Mutating a nanobody against a translation elongation factor-like protein

The target was a translation elongation factor-like protein from Chloroflexota, possibly a single domain of it.

Target sequence: MSEVEIGKVTDFFAKPVVAGIQLSSALRIGDKIHVKGNSTDMELTVKSMQIERVSVTEGKPGDIVGVEVPDRVRRGDKVYRITEGP

Starting nanobody: QVQLVESGGGLVQAGGSLRLSCAASGATDLVDSVTWFRQAPGKEREFVAAVTLSGGTTTYLPSVKGRFTISRDNAKNTVYLQMSSLKPEDTAVYYCGGSEGFWSRRPEVIDYWGQGTQVTVSS

Here is the predicted structure of the unmutated complex.
């Protein structure tokens, strides 16, 4: 297992439970991510992603995407992509 | 119920400045983002700028970037649009819109609209 930082949380919306994420690397539906901060430590598979409230299957570096998350995250939390090691 | 009221519009000479205000009242906890649009006669509403109230995340129409600044004062339930270096093509009715969730440049995602405030920039 390896992790590469791919973004930072910019916003959290409680209804529905969604994180706004500023991407520094590509992110796709089905990727596994780890969100980490002082009070945040969660892993999830990306099931949905939106840009400007339109569903997309990929976010590119520089995009701000909305991703459904299981619980609250906080601005500044770091987002990592989890990949299978060799 | 959420009500949005714009103010600060008026007549100004080219190169001048104005600050628009968007004051929210009622169930303000339902508003997560505020977006400014403008509409000139005979044209469709055009996105201008947006901000998220929780994170302060902004975006701008490219032609106004560097001239306009959107900001928030959550204690006053108010969002501002500071307009500088105004040009005659900025003449329009300016509307603030509130939405639940992240902003979008598309006007159809706006849940709550204000009545608008006229900005007229003379040459």
């Amino acid at each position: 297992m390896s992790e590469v930082e791919i973004g930072k949380v910019t916003d959290f919306f409680a209804k529905p439970v969604v994180a706004g994420i500023q991407l520094s690397s590509a992110l796709r539906i089905g990727d596994k991510i780890h969100v980490k901060g002082n009070s945040t430590d969660m892993e999830l598979t990306v099931k949905s992603m939106q840009i400007e409230r339109v569903s997309v299957t990929e976010g590119k570096p520089g995009d701000i995407v909305g991703v459904e998350v299981p619980d609250r995250v906080r601005r500044g939390d770091k987002v990592y992509r989890i990949t299978e090691g060799p | 119920q959420v009500q949005l009221v714009e103010s600060g519009g008026g007549l100004v000479q080219a190169g001048g400045s104005l600050r628009l205000s968007c004051a929210a009242s009622g169930a303000t906890d339902l508003v997560d983002s505020v977006t400014w649009f403008r509409q000139a006669p005979g044209k469709e509403r055009e996105f201008v700028a947006a901000v998220t109230l929780s994170g302060g995340t902004t975006t701008y129409l490219p032609s106004v970037k560097g001239r306009f600044t959107i900001s928030r004062d959550n204690a006053k339930n108010t969002v501002y649009l500071q307009m500088s270096s105004l040009k005659p093509e900025d003449t329009a009715v300016y509307y603030c819109g509130g939405s639940e969730g992240f902003w979008s440049r598309r006007p159809e995602v706006i849940d709550y609209w204000g009545q608008g405030t006229q900005v007229t920039v003379s040459s």

The site combined the target's strand residues Asp11, Phe13, Gly20 and Ile64 with its charged loop residues Glu52, Arg53 and Arg75. The nanobody's CDR1 touched Phe13, CDR2 met Asp11 and Arg75, and CDR3 covered the rest.

All structures and binding outcomes here were computed, not measured. Numbering is sequential along each chain and follows no antibody scheme. Mutations always refer to the nanobody, and each variant was made from and compared with the incumbent, the best design so far.

1. The first variant carried Gly55Asp, Gly101Thr and Arg106Gln. Gly55 in CDR2 had hydrogen-bonded through its backbone to target Asp11 and Arg75. In CDR3, Gly101 had grazed target Phe13, and Arg106 had bonded to the backbone of target Glu52. The predicted outcome was a large loss of affinity. No reliable pose emerged, though an acid beside Asp11 may have been repelled.

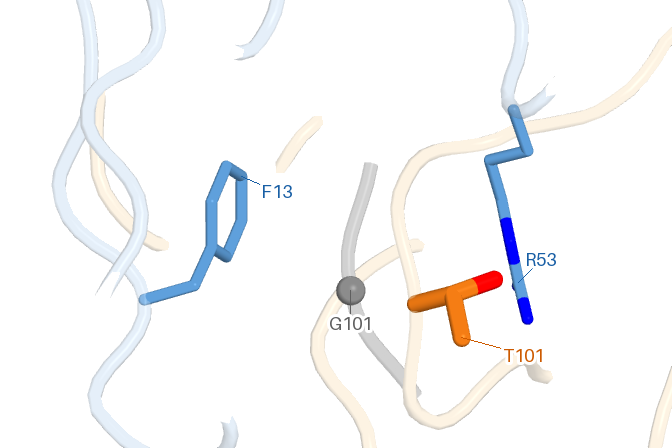
Gly101Thr, laid onto the incumbent's pose near Phe13 and Arg53, with the old residue gray, the new one orange and the target's residues blue. Only one of the repeated predictions is pictured each time, with dashes for its possible hydrogen bonds; a bond that most other predictions lack is treated as absent in the text.

2. Ser99Thr, Phe102Met and Arg106Asp all fell in CDR3. Ser99 had brushed target Arg53, Phe102 had packed against target Phe13, Gly20 and Ile64, and Arg106 had held Glu52's backbone. Predicted affinity was lower than the incumbent's. Thr99 changed little, Met102 reached only Phe13, and Asp106 made no lasting contact. Methionine probably covered less of the hydrophobic patch than the ring had.

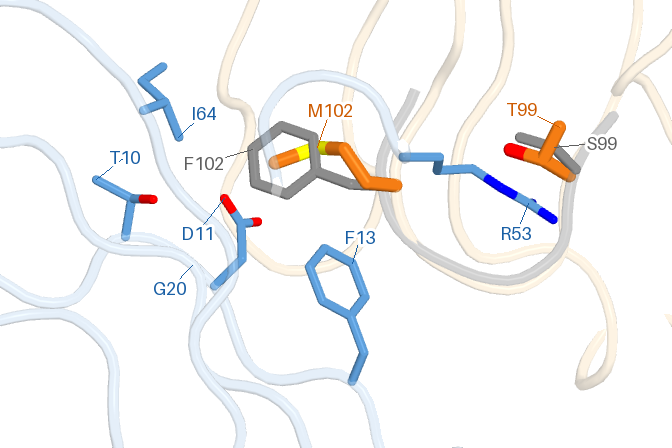
Phe102Met and Ser99Thr with target Phe13, Gly20, Arg53 and Ile64.

3. Gly55Leu and Gly56Ser replaced neighboring CDR2 glycines, the first bonded to target Asp11 and Arg75, the second scarcely touching Asp11. When binding was modelled, the pair hurt it badly. The nanobody could not be placed with confidence. Glycine permits backbone angles that other residues resist, and this loop may have needed them.

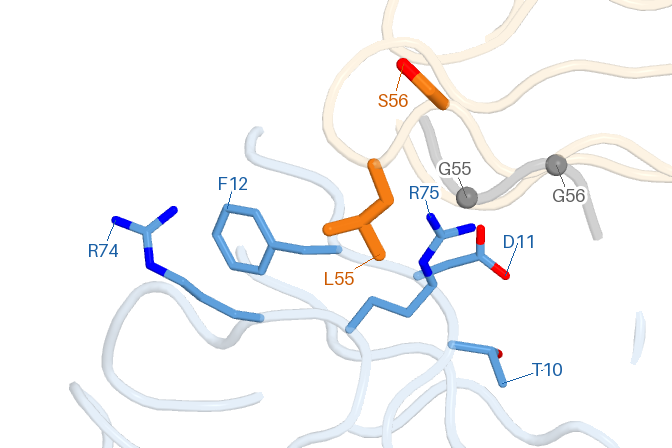
Gly55Leu and Gly56Ser with target Asp11 and Arg75.

4. Glu100Arg and Val109Leu altered CDR3, where Glu100's backbone had bonded to target Arg53 and Val109 had lightly touched it. With both applied, predicted binding went up, and this variant became the incumbent. Arg100 kept the backbone bond, packed against target Lys15 and hydrogen-bonded to its backbone. Arg53 gained a bond from Leu109's backbone and a salt bridge with nanobody Asp111, while nanobody Ser104 and Arg106 let go of target Glu52. The loop apparently resettled around Arg53, though neither mutation could be credited alone.

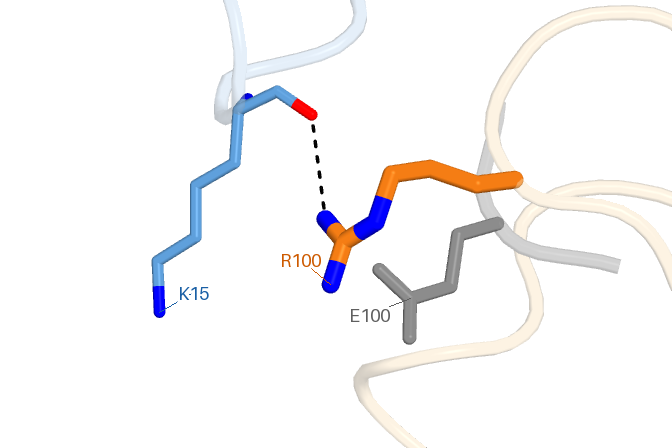
Glu100Arg with target Lys15.

5. Asp32Asn, Gly56Lys and Gly101Glu spanned all three CDRs. Asp32 in CDR1 had rested on target Phe13, while the glycines had only skimmed target Asp11 and Phe13, respectively. The prediction was a large loss of affinity. No dependable pose was found, although a charge at 101 could have suited the nonpolar ring of Phe13 poorly.

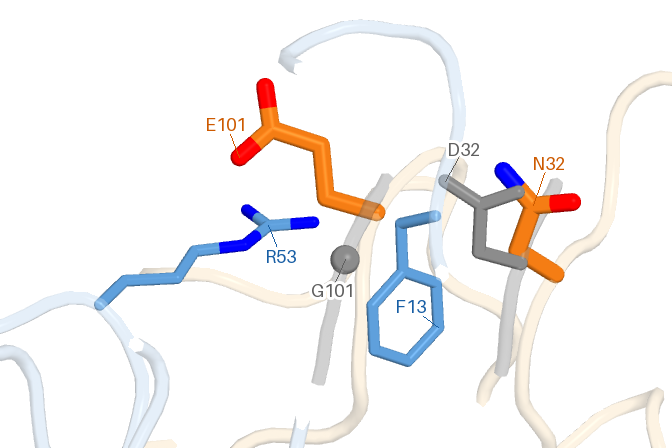
Gly101Glu and Asp32Asn with target Phe13 and Arg53.

6. Next came Thr52His, Arg100Gln and Ser104Lys. Nanobody Thr52 in CDR2 had bonded to and packed against target Asp11, Arg100 had linked target Lys15 and Arg53, and Ser104 had lain against Arg53. Against the incumbent, predicted affinity was far lower, with no trustworthy pose. Histidine may have crowded Asp11, and lysine may have repelled Arg53.

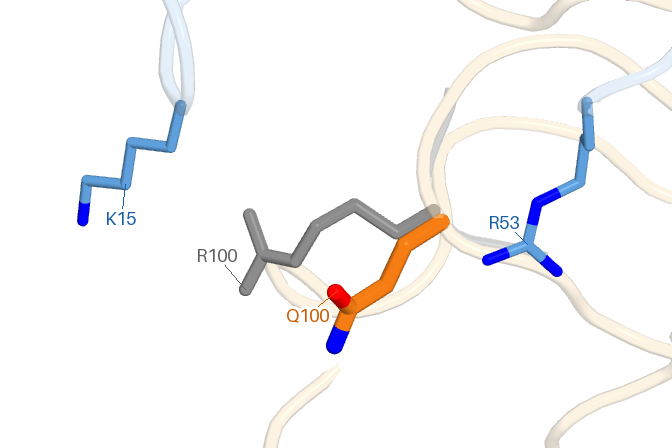
Arg100Gln, laid onto the incumbent's pose, with target Lys15 and Arg53.

7. Gly56Arg and Gly101Ile were combined with Leu109Glu. The glycines had made marginal contact with target Asp11 and Phe13, and Leu109's backbone had bonded to target Arg53. Evaluated computationally, the changes hurt binding severely. The pose was uncertain, leaving the cause open. Placing opposite charges near Asp11 and Arg53 had evidently not been enough.

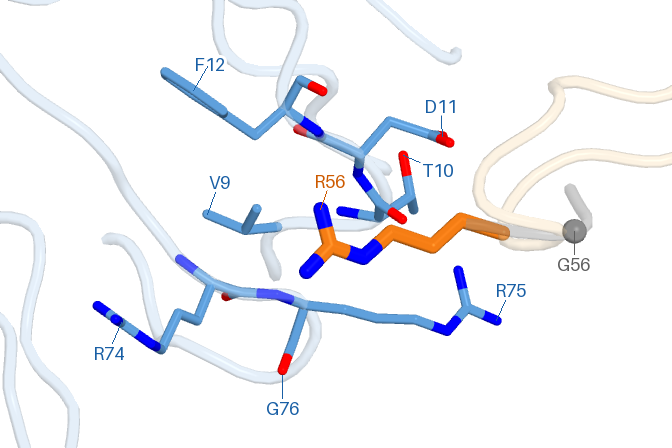
Gly56Arg, laid onto the incumbent's pose, with target Asp11, Arg74 and Arg75.

8. Ser99Thr was paired with Phe102Val. In this incumbent, Ser99 had packed against target Arg53, and Phe102 against target Asp11, Phe13, Gly20 and Ile64. With these applied, expected binding went down sharply. Thr99 retained its contact, but Val102 kept only Phe13 and Ile64. Nanobody Trp103 picked up Ile64 and Ser104 regained target Glu52, which apparently could not compensate for the missing ring.

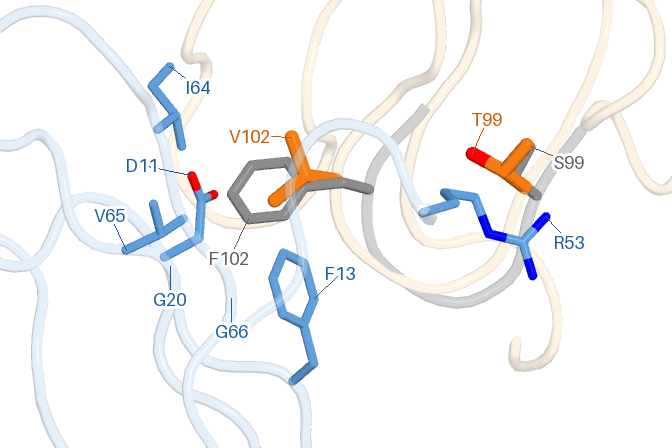
Phe102Val and Ser99Thr with target Asp11, Phe13, Gly20, Arg53 and Ile64.

9. Asp32Tyr, Gly55Tyr and Leu109Ile changed the residue resting on target Phe13, the glycine bonded to Asp11 and Arg75, and the leucine bonded to Arg53. The computed outcome was a large loss of affinity. No convincing complex formed, perhaps because a bulky ring at 55 disrupted CDR2's close approach.

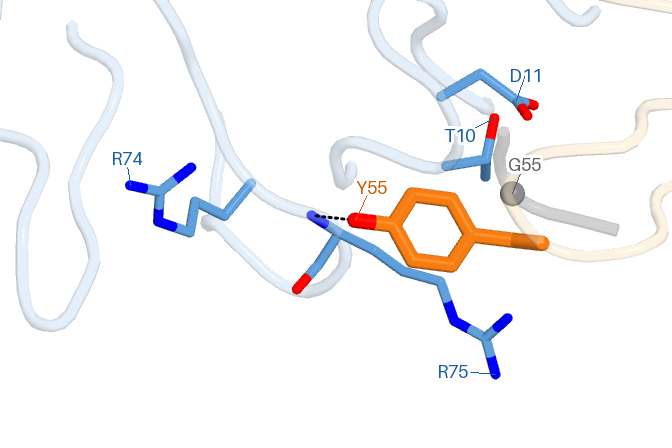
Gly55Tyr with target Asp11 and Arg75.

10. Gly101Arg and Leu109Val replaced the glycine grazing target Phe13 and the leucine bonded to target Arg53. Predicted affinity was much lower than the incumbent's, and the pose was unreliable. Since valine had been tolerated at 109 in the starting design, suspicion fell more on the charged residue at 101.

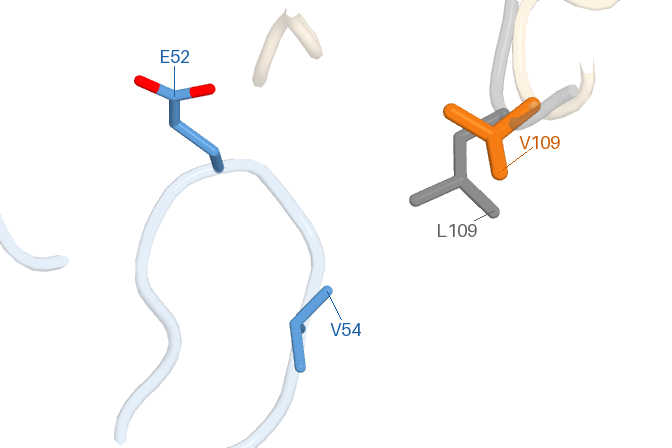
Leu109Val, laid onto the incumbent's pose, with target Glu52 and Val54.

11. Gly55Arg came with Arg105Gln. Gly55 had bonded to target Asp11 and Arg75, while Arg105 in CDR3 had met target Glu52 through packing, a backbone bond and a salt bridge. In the modelled evaluation, the pair hurt binding greatly. No firm pose remained. Neutral glutamine could not form a salt bridge, and arginine may have strained CDR2.

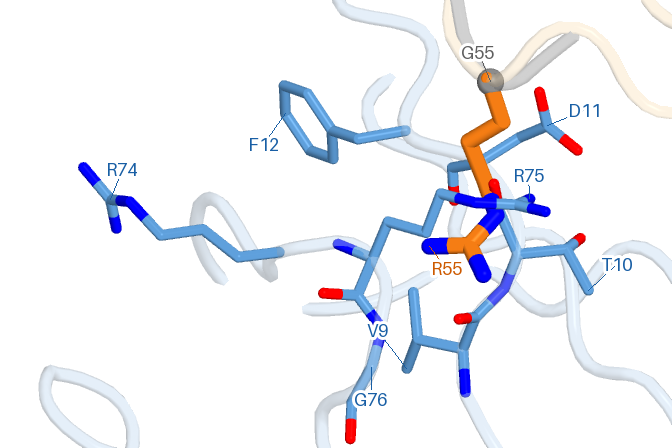
Gly55Arg, laid onto the incumbent's pose, with target Asp11, Arg74 and Arg75.

12. Asp32Glu and Phe102Leu altered two residues that had packed against target Phe13, with Phe102 also covering Asp11, Gly20 and Ile64. With both in place, predicted binding dropped steeply, and the placement was doubtful. Leucine kept the hydrophobic character but probably could not reproduce the ring's broad, flat face.

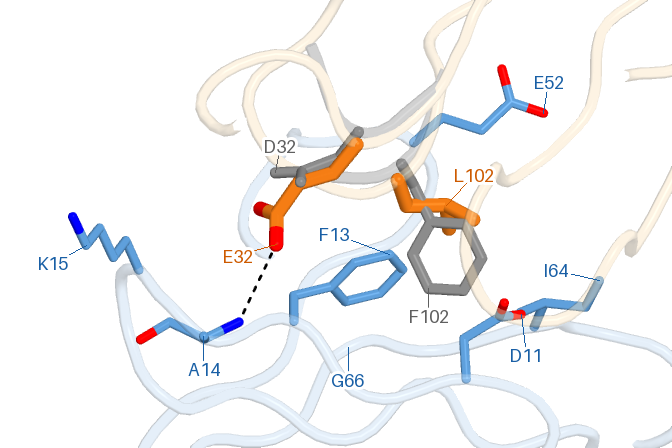
Phe102Leu and Asp32Glu with target Asp11, Phe13 and Ile64.

13. Ser54Gly, Gly101Met and Arg105Lys came together. Ser54 in CDR2 had hydrogen-bonded to target Asp11, Gly101 had grazed target Phe13, and Arg105 had paired with target Glu52. The predicted outcome was a gain of affinity, making this the incumbent. Met101 packed against target Phe13, Pro16 and Val18. Lys105 kept the packing and salt bridge but not the backbone bond, Gly54 made no lasting contact, and Arg100 stopped packing against target Lys15. The flexible, nonpolar methionine probably outweighed these losses, though it was never tested alone.

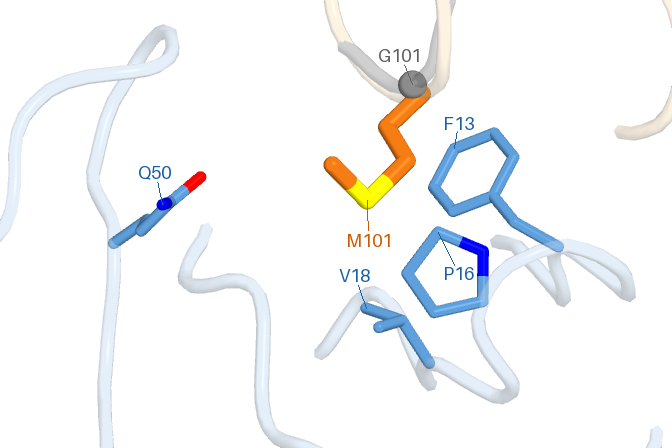
Gly101Met with target Phe13, Pro16 and Val18.

14. Asp29Asn changed a CDR1 residue with no stable target contact, and Phe102Leu replaced the ring on the target's hydrophobic patch. Relative to the incumbent, predicted affinity was far lower, without a credible pose. Because Asp29 had contributed no steady contact, losing the ring was the likelier cause.

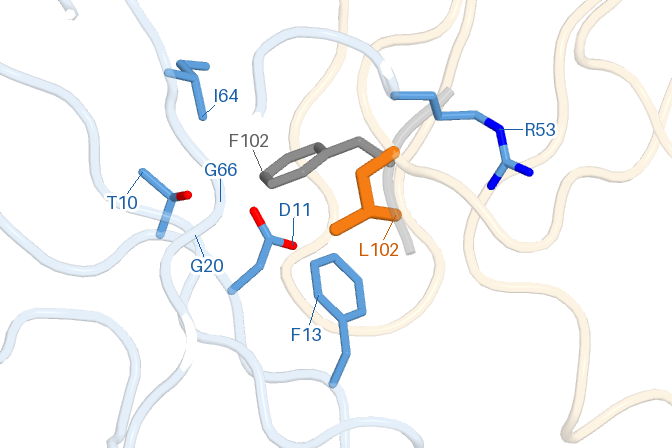
Phe102Leu, laid onto the incumbent's pose, with target Phe13, Gly20 and Ile64.

15. Ser99Ile, Met101Asn and Asp111Val all lay in CDR3. Ser99 had packed against target Arg53, Asp111 had formed a salt bridge with it, and Met101 had covered target Phe13, Pro16 and Val18. When evaluated by computation, the trio hurt binding badly. No pose was secure, plausibly because both a charge pair and a nonpolar side chain were gone.

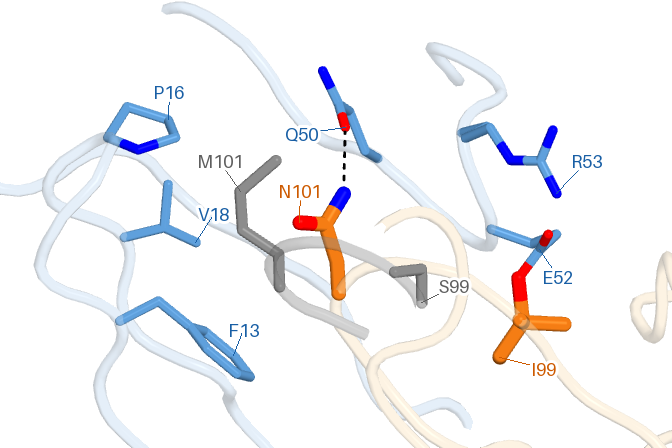
Met101Asn and Ser99Ile with target Phe13, Pro16, Val18 and Arg53.

16. Ser104Pro, Lys105Gln and Leu109Arg replaced two residues touching target Arg53 and, between them, the lysine paired with target Glu52. With all three applied, predicted binding fell sharply, and the pose was unresolved. Proline may have distorted the loop, glutamine lacked the charge, and arginine could have repelled Arg53.

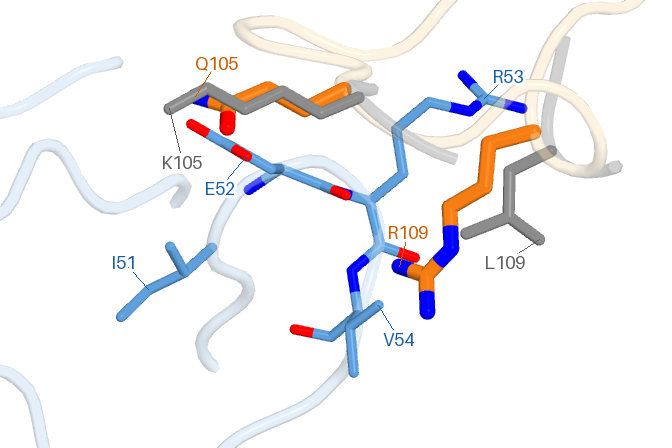
Leu109Arg and Lys105Gln, laid onto the incumbent's pose, with target Glu52 and Arg53.

17. Asp29Thr joined Thr52Leu and Gly55Leu. Asp29 had held no steady contact, whereas nanobody Thr52 and Gly55 had both bonded to target Asp11, and Gly55 also to Arg75. The expected outcome was a large loss of affinity. No reliable arrangement emerged. Two leucines probably made poor neighbors for a carboxylate that needed hydrogen-bond donors.

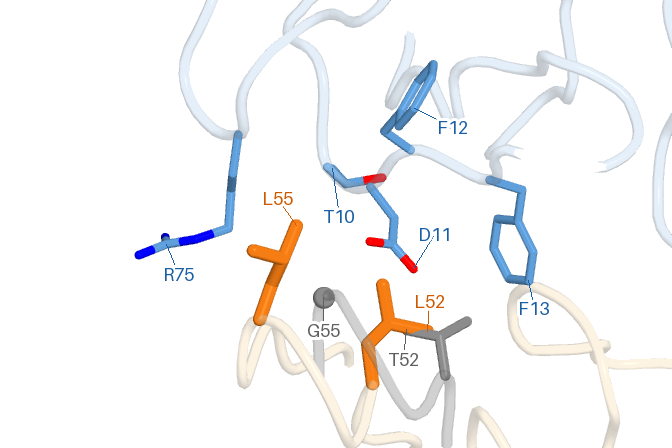
Gly55Leu and Thr52Leu with target Asp11 and Arg75.

18. Thr52Tyr and Phe102Ile changed the threonine bonded to target Asp11 and the ring covering Asp11, Phe13, Gly20 and Ile64. Computed affinity was far below the incumbent's, with no dependable pose. Tyrosine's hydroxyl probably lay too far out to replace threonine's, and isoleucine offered no flat ring.

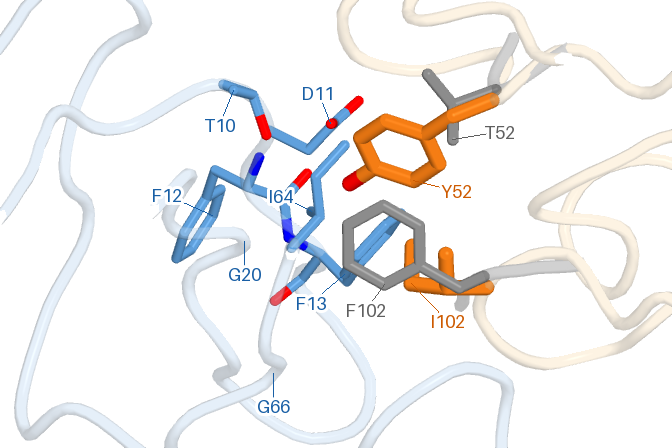
Phe102Ile and Thr52Tyr, laid onto the incumbent's pose, with target Asp11, Phe13, Gly20 and Ile64.

19. Thr57Ile, Lys105Pro and Leu109Asp were applied together. Thr57 in CDR2 had bonded to target Asp11 and Arg75, Lys105 had paired with target Glu52, and Leu109's backbone had bonded to target Arg53. Modelling indicated that they hurt binding severely. The pose was again uncertain, but the lost hydroxyl and positive charge were plausible causes.

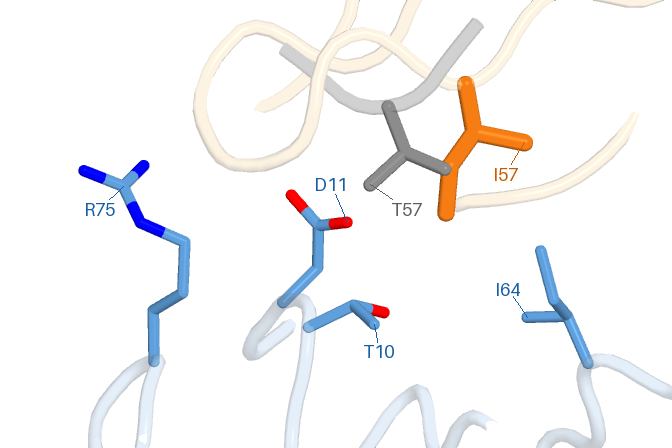
Thr57Ile with target Asp11 and Arg75.

The best design overall was variant 13, which carried Ser54Gly, Glu100Arg, Gly101Met, Arg105Lys and Val109Leu. Its interface was modelled with confidence, and its predicted binding was far better than the starting nanobody's.

Final nanobody: QVQLVESGGGLVQAGGSLRLSCAASGATDLVDSVTWFRQAPGKEREFVAAVTLGGGTTTYLPSVKGRFTISRDNAKNTVYLQMSSLKPEDTAVYYCGGSRMFWSKRPELIDYWGQGTQVTVSS

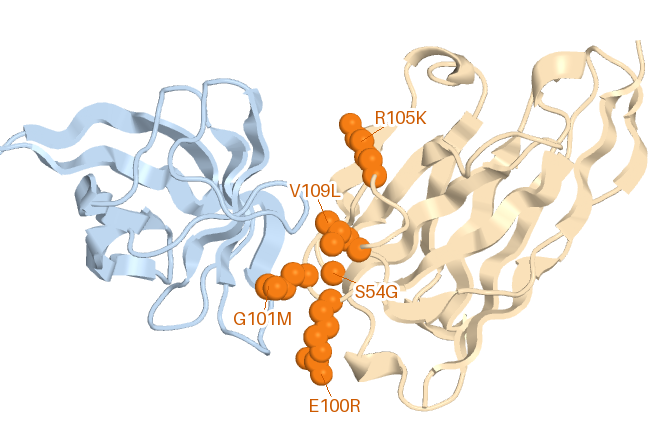
The whole final complex, with the target pale blue, the nanobody pale orange and the side chains that differ from the start as orange spheres.

Since mutations always came in groups, the preferences at individual positions remained inferences. On the target's hydrophobic surface, the predictions favored phenylalanine at nanobody position 102, over Phe13, Gly20 and Ile64, and methionine at 101, reaching Pro16 and Val18. Around target Asp11 and Arg75 they favored a compact CDR2, with Thr52 and Thr57 offering hydroxyls and Gly55 its backbone. Target Glu52 was best served by lysine or arginine at 105, with nanobody Trp103 alongside. Target Arg53 took a salt bridge from Asp111 and backbone bonds from Leu109 and Arg100, the latter also reaching the backbone of target Lys15.

The predictions disfavored designs that replaced Gly55 or Gly56, put bulky residues at 52, exchanged the ring at 102 for an aliphatic chain, placed polar or β-branched side chains at 101, or removed the charges facing the target's Glu52 and Arg53.